The target is a Stackebrandtia protein annotated as polyketide cyclase / dehydrase and lipid transport, possibly a single domain of it.

Target sequence: MTQLDLILETYVHATSESVAGAVSEPGFARELWPLWSVVVSEDRGPLGVRWLLDDARYSGSTEVWVEAVASDACVLHTFVRVDRRGGSVSAWRRRRVRDRMVKTLWRFKDDVEGRVAHSGG

Starting nanobody, numbered sequentially along the chain: QVQLVETGGGLVQAGGSLRLSCAASGNPGRIIRMGWYRQAPGKQRELVAAITLYGITFYADSVQGRFTISRDNAKNAVYLQMNSLTPEDTAVYFCNAVYYDPDSDHWPQKYWGQGTQVTVSS

Predicted structure:
Amino acid sequence: MTQLDLILETYVHATSESVAGAVSEPGFARELWPLWSVVVSEDRGPLGVRWLLDDARYSGSTEVWVEAVASDACVLHTFVRVDRRGGSVSAWRRRRVRDRMVKTLWRFKDDVEGRVAHSGG
Amino acid sequence: QVQLVETGGGLVQAGGSLRLSCAASGNPGRIIRMGWYRQAPGKQRELVAAITLYGITFYADSVQGRFTISRDNAKNAVYLQMNSLTPEDTAVYFCNAVYYDPDSDHWPQKYWGQGTQVTVSS
Repeated sequence: MTQLDLILETYVHATSESVAGAVSEPGFARELWPLWSVVVSEDRGPLGVRWLLDDARYSGSTEVWVEAVASDACVLHTFVRVDRRGGSVSAWRRRRVRDRMVKTLWRFKDDVEGRVAHSGG
Repeated sequence: QVQLVETGGGLVQAGGSLRLSCAASGNPGRIIRMGWYRQAPGKQRELVAAITLYGITFYADSVQGRFTISRDNAKNAVYLQMNSLTPEDTAVYFCNAVYYDPDSDHWPQKYWGQGTQVTVSS
């Protein structure tokens, strides 16, 4: 049973190619999860990315899946499954991780949609 | 393993309505998306409607405004309300679930029901 288990959904009015491209930009994972140094374990190109976390204090994985839902829209699914070694993850810690992810994903959505709006002009 | 059971198919006259139901059983875990696909004779299976864990819905253009998908997460069930049916909606309708398994190298994991026949007579 995973101590920290989060799923977030972000609707993005942009192509899956645009969203996947933006996911691949430097700093994406660092902005979402600044507490952890995650390493890419699987790059699925336009479908998303899986990262691993395995250090002295934490173990687990994070992941995004880019799901096309129309020609110009997708849902970005974001997953976190992380355990704290030798302890637990507090409700306060869980809330802070989730709140950071929500804020960062809103900014990501706005940024990607802003690029498309200027291009479609 | 997730097993999906569809109910609610049948014969209906054009302009009528049907409600399809699908429940997941077994080890449902975290089902992140449920949906309905359909396949008419001689055609490829196509998406009809889908709904995510937190309620984002999407529909094929051909059913937009006529069909409504909904989900009961407590029951691991998905429903498709089909109104204003036409003969072109005649097909086998398949329930689909997408399961997130972080321990699997094969993500996403998709499960299919056996299908239920919907026949719309003119």

None of these binders has been made or assayed, so every structure and binding effect here is a prediction.

## Mutant 1: Tyr54His and Tyr100Asp

In the starting nanobody, our first parent, CDR2's Tyr54 packs against target Ile7 and Glu9 and hydrogen-bonds to both. CDR3's Tyr100 lies against target Glu63, Phe79 and Arg81, hydrogen-bonding to Glu63. The pair of swaps is predicted to harm binding. His54 holds Glu9 but loses Ile7, while Asp100 gains a salt bridge to Arg81 and approaches the like charge of target Asp5. Lost aromatic packing may be the cost, though either swap could be responsible.

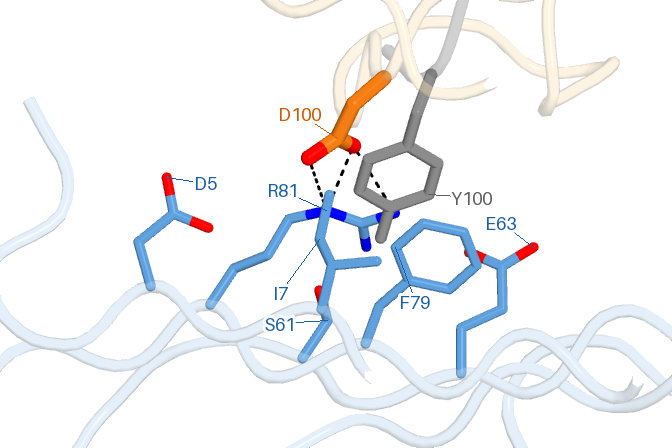
Tyr100Asp near target Asp5, Glu63, Phe79 and Arg81, with the old side chain gray, the new one orange and target residues blue. Here and below, any dashes link polar atoms that lie close in one sampled model; some don't hold up in repeat predictions, and the text doesn't count them.

## Mutant 2: Phe58Tyr, His106Glu and Pro108Ile

Phe58 in CDR2 rests on target Val69. In CDR3, His106 has no lasting partner and Pro108 sits on target Trp65. For this variant, modeled binding improves, and it becomes the parent. Tyr58 keeps Val69 and adds packing and a hydrogen bond with target Glu67. Ile108 stays on Trp65, Glu106 finds no partner, and the binder's Trp107 loses a backbone hydrogen bond to target Arg44. The added hydroxyl is an attractive explanation, but it is never tried alone.

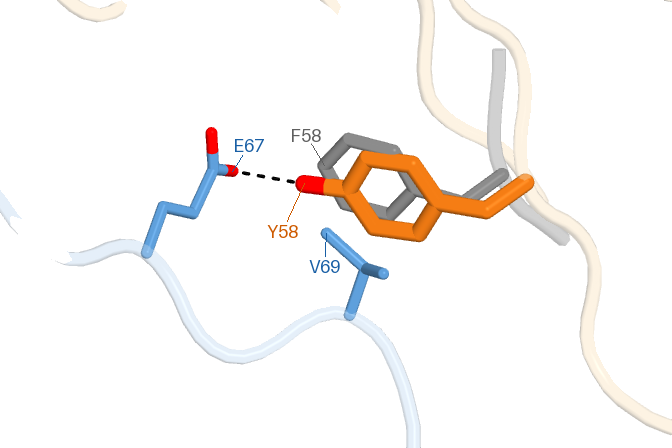
Phe58Tyr beside target Glu67 and Val69.

## Mutant 3: Lys110Asp

Lys110, late in CDR3, makes no steady contact with the target. Were the binder to take on aspartate here, the expected result would be better binding, so we keep the swap. Asp110 makes no contact either. The charge reversal might act at long range or on the loop's shape, but the contacts cannot tell us.

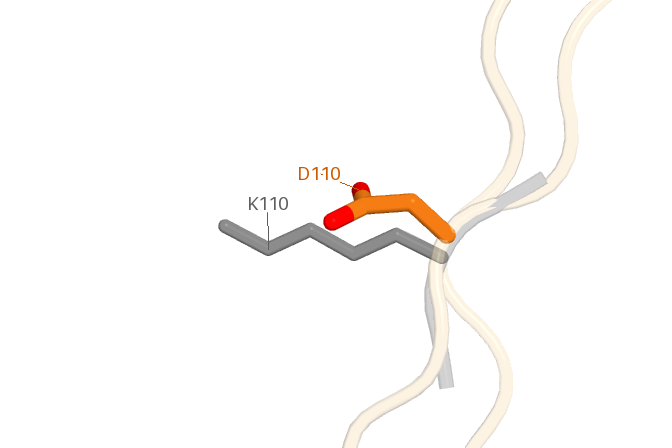
Lys110Asp, with no target residue close enough to draw.

## Mutant 4: Pro28Ile

Pro28 in CDR1 has no stable partner on the target. The modeled complex suggests that isoleucine leaves binding about the same, and the parent stands. Ile28 also stays clear, which probably explains the tolerance. New packing of binder Ile32 on target Ile7, and binder Tyr54 on target Leu8, brings no evident benefit.

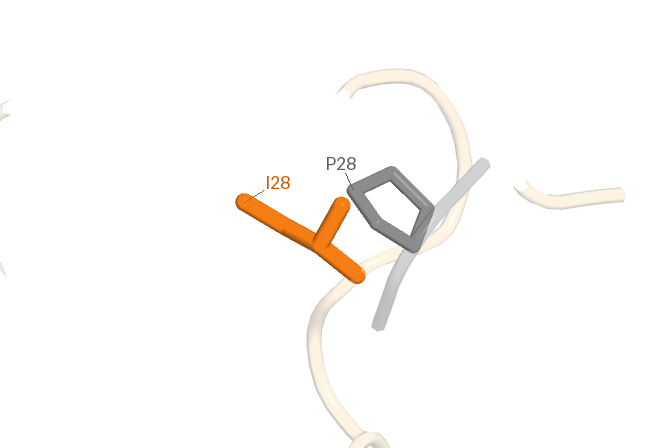
Pro28Ile, with no target residue in drawing range.

## Mutant 5: Thr57Ala

Thr57 lies between two contact residues of CDR2 but does not itself engage the target. For predicted binding, alanine is beneficial, and this mutant becomes the parent. Ala57 makes no contact, but the binder's Thr52 now packs against target His77. Perhaps the smaller side chain lets the loop settle closer.

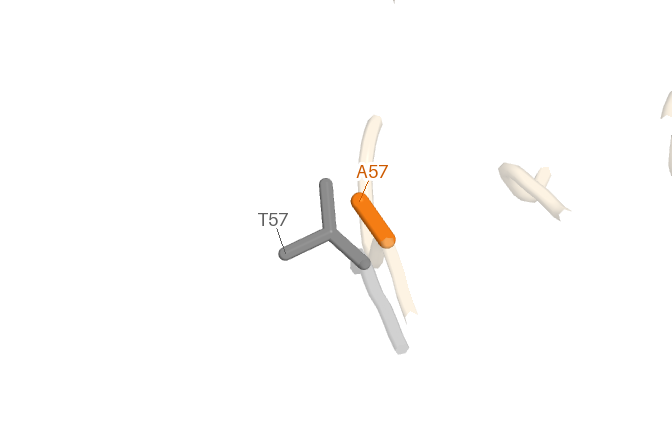
Thr57Ala, with no target residue near enough to show.

## Mutant 6: Arg30Gly and Pro102Trp

Arg30 in CDR1 forms a salt bridge with target Asp5, while sitting near the like-charged target Arg81. Pro102 in CDR3 leans on Arg81, and its backbone hydrogen-bonds to target Arg50. Modeled binding deteriorates sharply for this variant. Gly30 touches nothing, and Trp102 packs on target Phe79 and Arg81 without the Arg50 bond. The binder's Tyr100 comes off Arg81 and its Ile108 off Phe79, so the bulky ring may displace its neighbors. The missing salt bridge could matter too.

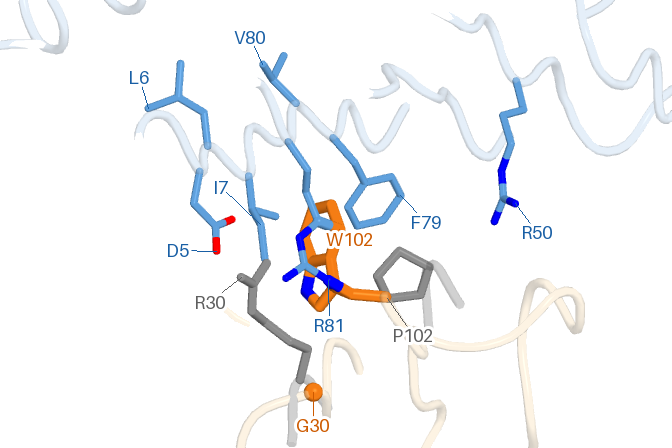
Pro102Trp and Arg30Gly near target Asp5, Arg50, Phe79 and Arg81.

## Mutant 7: Tyr54Leu, Asp105Pro and Ile108Arg

Tyr54 lies along target Ile7 and Glu9, Asp105 in CDR3 grazes target Glu42, and Ile108 now covers target Trp65 and Phe79. With all three swaps, the predicted result is a loss of binding. Leu54 contacts target Leu8 and Glu9 but leaves Ile7, Pro105 has no partner, and Arg108 keeps only Trp65. A charged side chain plausibly suits that aromatic patch less well than isoleucine, though we cannot apportion the blame.

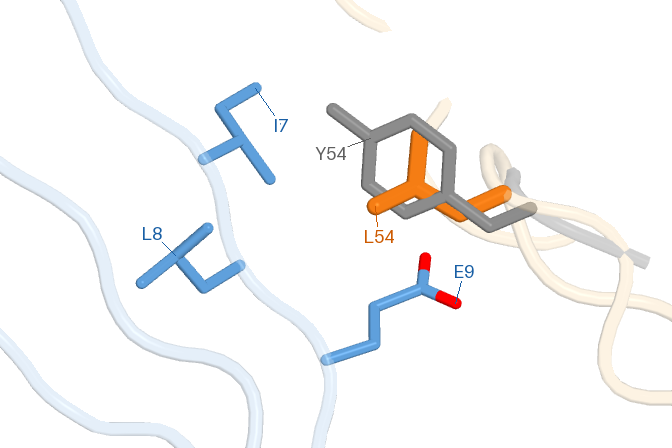
Tyr54Leu against target Ile7, Leu8 and Glu9.

## Mutant 8: Ile32Val, Arg33Asn and Tyr58Leu

In CDR1, Ile32 packs on target Trp65 and Phe79, and Arg33 forms a salt bridge with target Glu67. Tyr58 also bonds to Glu67 and rests on target Val69. The model suggests these swaps loosen binding greatly. Val32 no longer reaches Trp65, Asn33 offers Glu67 only a neutral hydrogen bond, and Leu58 retains just Val69. Each swap gives something up, and loosening both holds on Glu67 is probably costly.

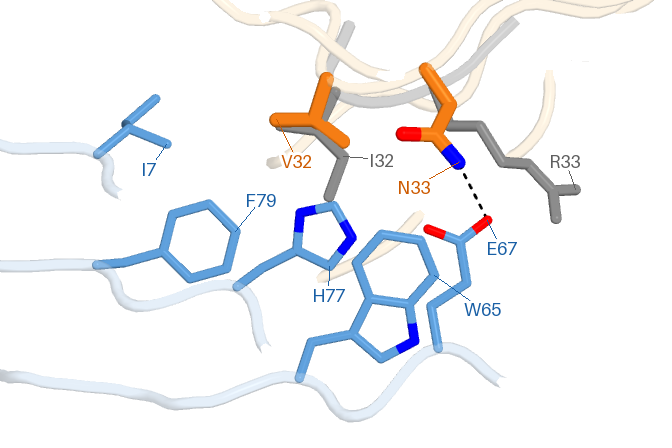
Ile32Val and Arg33Asn near target Trp65, Glu67 and Phe79.

## Mutant 9: Tyr100Glu

Tyr100 spans target Glu63, Phe79 and Arg81, with a hydrogen bond to Glu63. Glutamate here is predicted to be very harmful. Glu100 still touches Phe79 and pairs with Arg81, but puts a negative charge beside Glu63, and the binder's Pro102 loses its backbone bond to target Arg50. This site mixes acidic, basic and aromatic groups, so a neutral ring with a hydroxyl likely fits better than a charge.

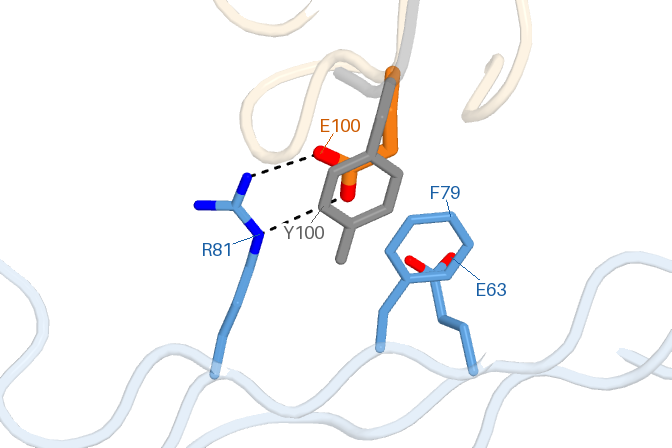
Tyr100Glu among target Glu63, Phe79 and Arg81.

## Mutant 10: Ile32Leu, Val98Thr and Tyr100Arg

Ile32 and CDR3's Val98 both rest on target Trp65, with Ile32 also on target Phe79, while Tyr100 occupies its mixed site. For this variant, computed binding deteriorates. Leu32 and Thr98 keep their partners. Arg100 forms a salt bridge with target Glu63, but loses the ring's packing and approaches the positive target Arg50. Either charge at this position seems to meet a repelling neighbor, although the other swaps may contribute.

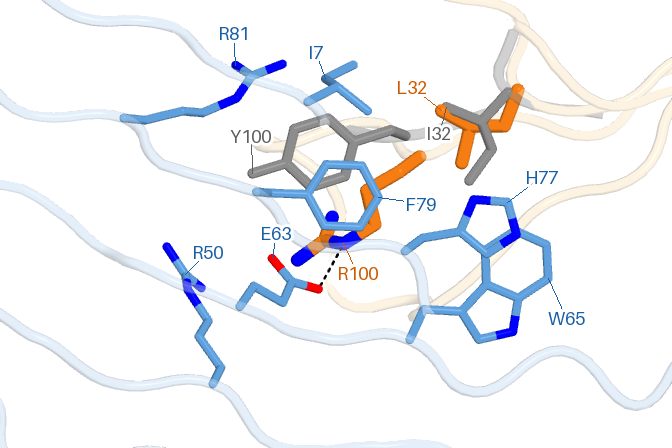
Ile32Leu and Tyr100Arg near target Arg50, Glu63, Trp65 and Phe79.

## Mutant 11: Tyr54Gly

Tyr54 packs on target Ile7 and Glu9, hydrogen-bonding to the backbone of Ile7 and, through its own backbone, to Glu9. Were the binder to take on glycine, we would expect weaker binding. Only the Glu9 bond survives, and binder Thr52 slips off target His77. The side chain apparently matters, whether through its packing or by steadying CDR2.

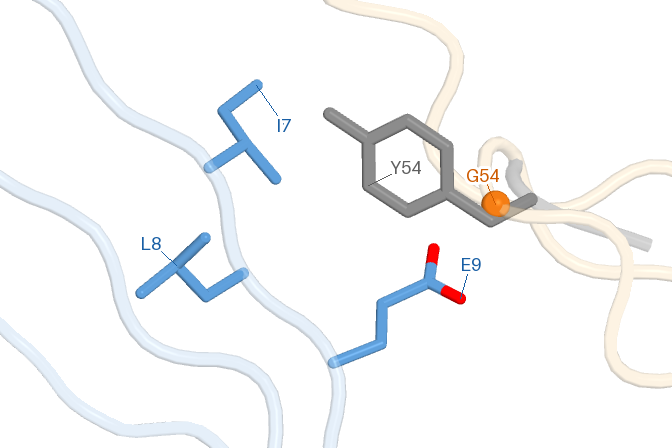
Tyr54Gly beside target Ile7, Leu8 and Glu9.

## Mutant 12: Ile31Leu, Ile108Pro and Asp110Gln

Ile31 in CDR1 and Asp110 have no regular target partners, while Ile108 sits on target Trp65 and Phe79. The modeled complex suggests much looser binding. Leu31 stays clear, Pro108 keeps both aromatics and Gln110 reaches Trp65, but the whole binder shifts. Its framework residues Tyr37 and Leu47 meet the target around Glu67 and Val69, while its Ile32 leaves Trp65 and its Thr52 loses the target Glu9 bond and His77 packing. The new contacts seem poor compensation, and no single swap can be blamed.

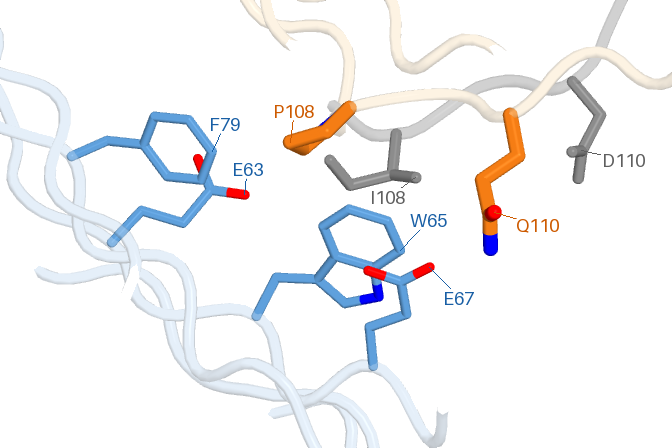
Ile108Pro and Asp110Gln near target Glu63, Trp65, Glu67 and Phe79.

## Mutant 13: Tyr54Phe and Asp105Lys

Tyr54 contacts target Ile7 and Glu9, and Asp105 only brushes target Glu42. For predicted binding, the pair is beneficial, and it becomes the parent. Phe54 gives up Ile7 but packs on target Leu8 and Glu9, keeping the backbone bond. Lys105 packs against Glu42, where a positive charge should be more comfortable than a negative one. Leu54 had the same partners in a weaker-ranked mutant, so those partners alone do not explain the gain.

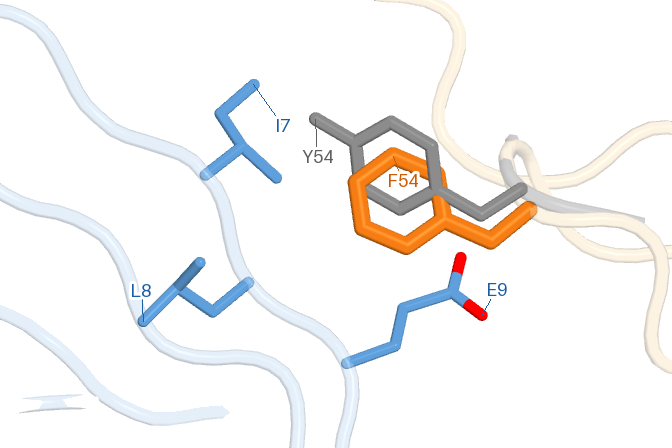
Tyr54Phe along target Ile7, Leu8 and Glu9.

## Mutant 14: Phe54Gly

Phe54 lies against target Leu8 and Glu9. For the glycine variant, modeled binding deteriorates. The backbone bond to Glu9 remains, but the packing goes, and over in CDR3, Ser104, Lys105 and Glu106 lose contacts with target Arg50, Glu42 and Arg44, respectively. As with tyrosine, the ring may help seat the whole binder.

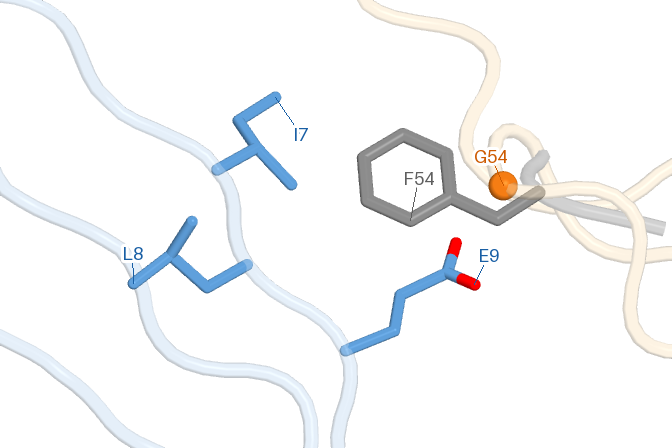
Phe54Gly next to target Ile7, Leu8 and Glu9.

## Mutant 15: Trp107Asp

Trp107 in CDR3 nestles among target Glu42, Arg44, Gly48, Val49, Arg50 and Glu63, and hydrogen-bonds to the backbone of target Val64. With aspartate here, the predicted result is a large loss of binding. Asp107 forms salt bridges with both arginines but sits near Glu63, and the binder's Tyr100 and Ser104 also lose contacts. Despite its charged lining, this pocket seems to need filling more than charge pairing.

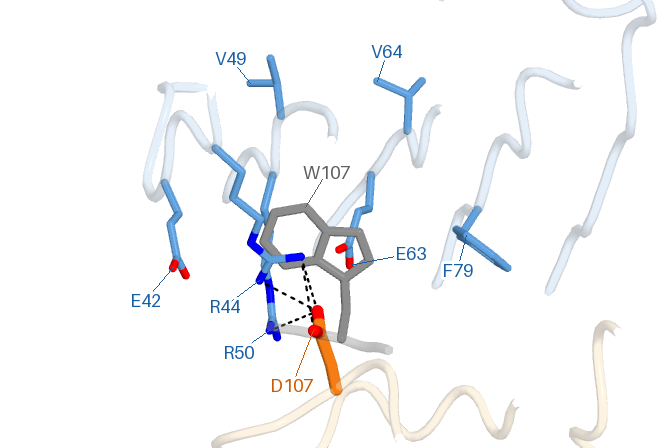
Trp107Asp among target Glu42, Arg44, Val49, Arg50, Glu63 and Val64.

## Mutant 16: Gln109Pro

Gln109 in CDR3 has no persistent target contact. The model suggests that proline loosens binding, so the parent stays. Pro109 touches nothing either, yet binder Tyr100 loses its hydrogen bond to target Glu63, and binder Lys105 and Glu106 lose packing on target Glu42 and Arg44. Proline's constrained backbone probably distorts the loop.

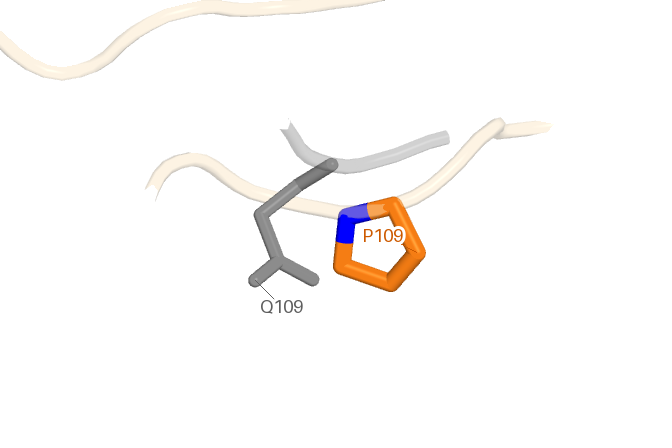
Gln109Pro, with no target residue close enough to appear.

## What the target wants

The best design is mutant 13, carrying Tyr54Phe, Thr57Ala, Phe58Tyr, Asp105Lys, His106Glu, Pro108Ile and Lys110Asp. It is predicted to bind far better than the start, with a confidently modeled interface.

Final sequence: QVQLVETGGGLVQAGGSLRLSCAASGNPGRIIRMGWYRQAPGKQRELVAAITLFGIAYYADSVQGRFTISRDNAKNAVYLQMNSLTPEDTAVYFCNAVYYDPDSKEWIQDYWGQGTQVTVSS

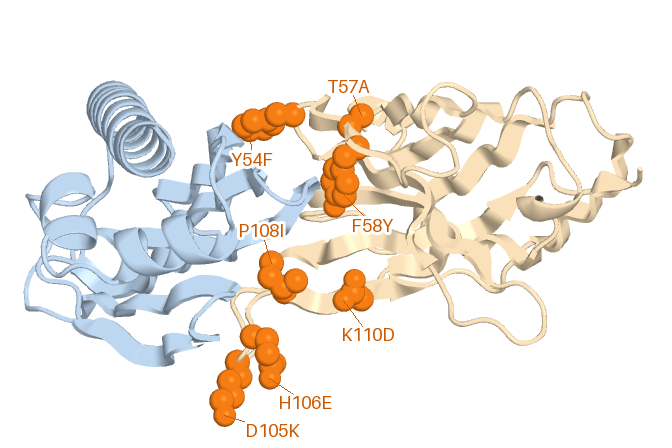
The final complex, with the target pale blue, the binder pale orange and side chains that differ from the start as orange spheres.

The predictions favor large, neutral rings on the target's strands. Single swaps make the clearest case for binder Trp107 in the pocket by target Arg44 and Arg50, Tyr100 across target Glu63, Phe79 and Arg81, and a ring at binder position 54 beside target Glu9.

On evidence from combined swaps, they also favor binder Ile32, Val98 and Ile108 over target Trp65, Arg33 and Tyr58 holding target Glu67, and Lys105 near target Glu42. Binder Ala57 and Asp110 help in the models without direct contact. The changes to avoid are charges at binder positions 100 and 107, even when they make salt bridges, glycine at 54 and proline at 109.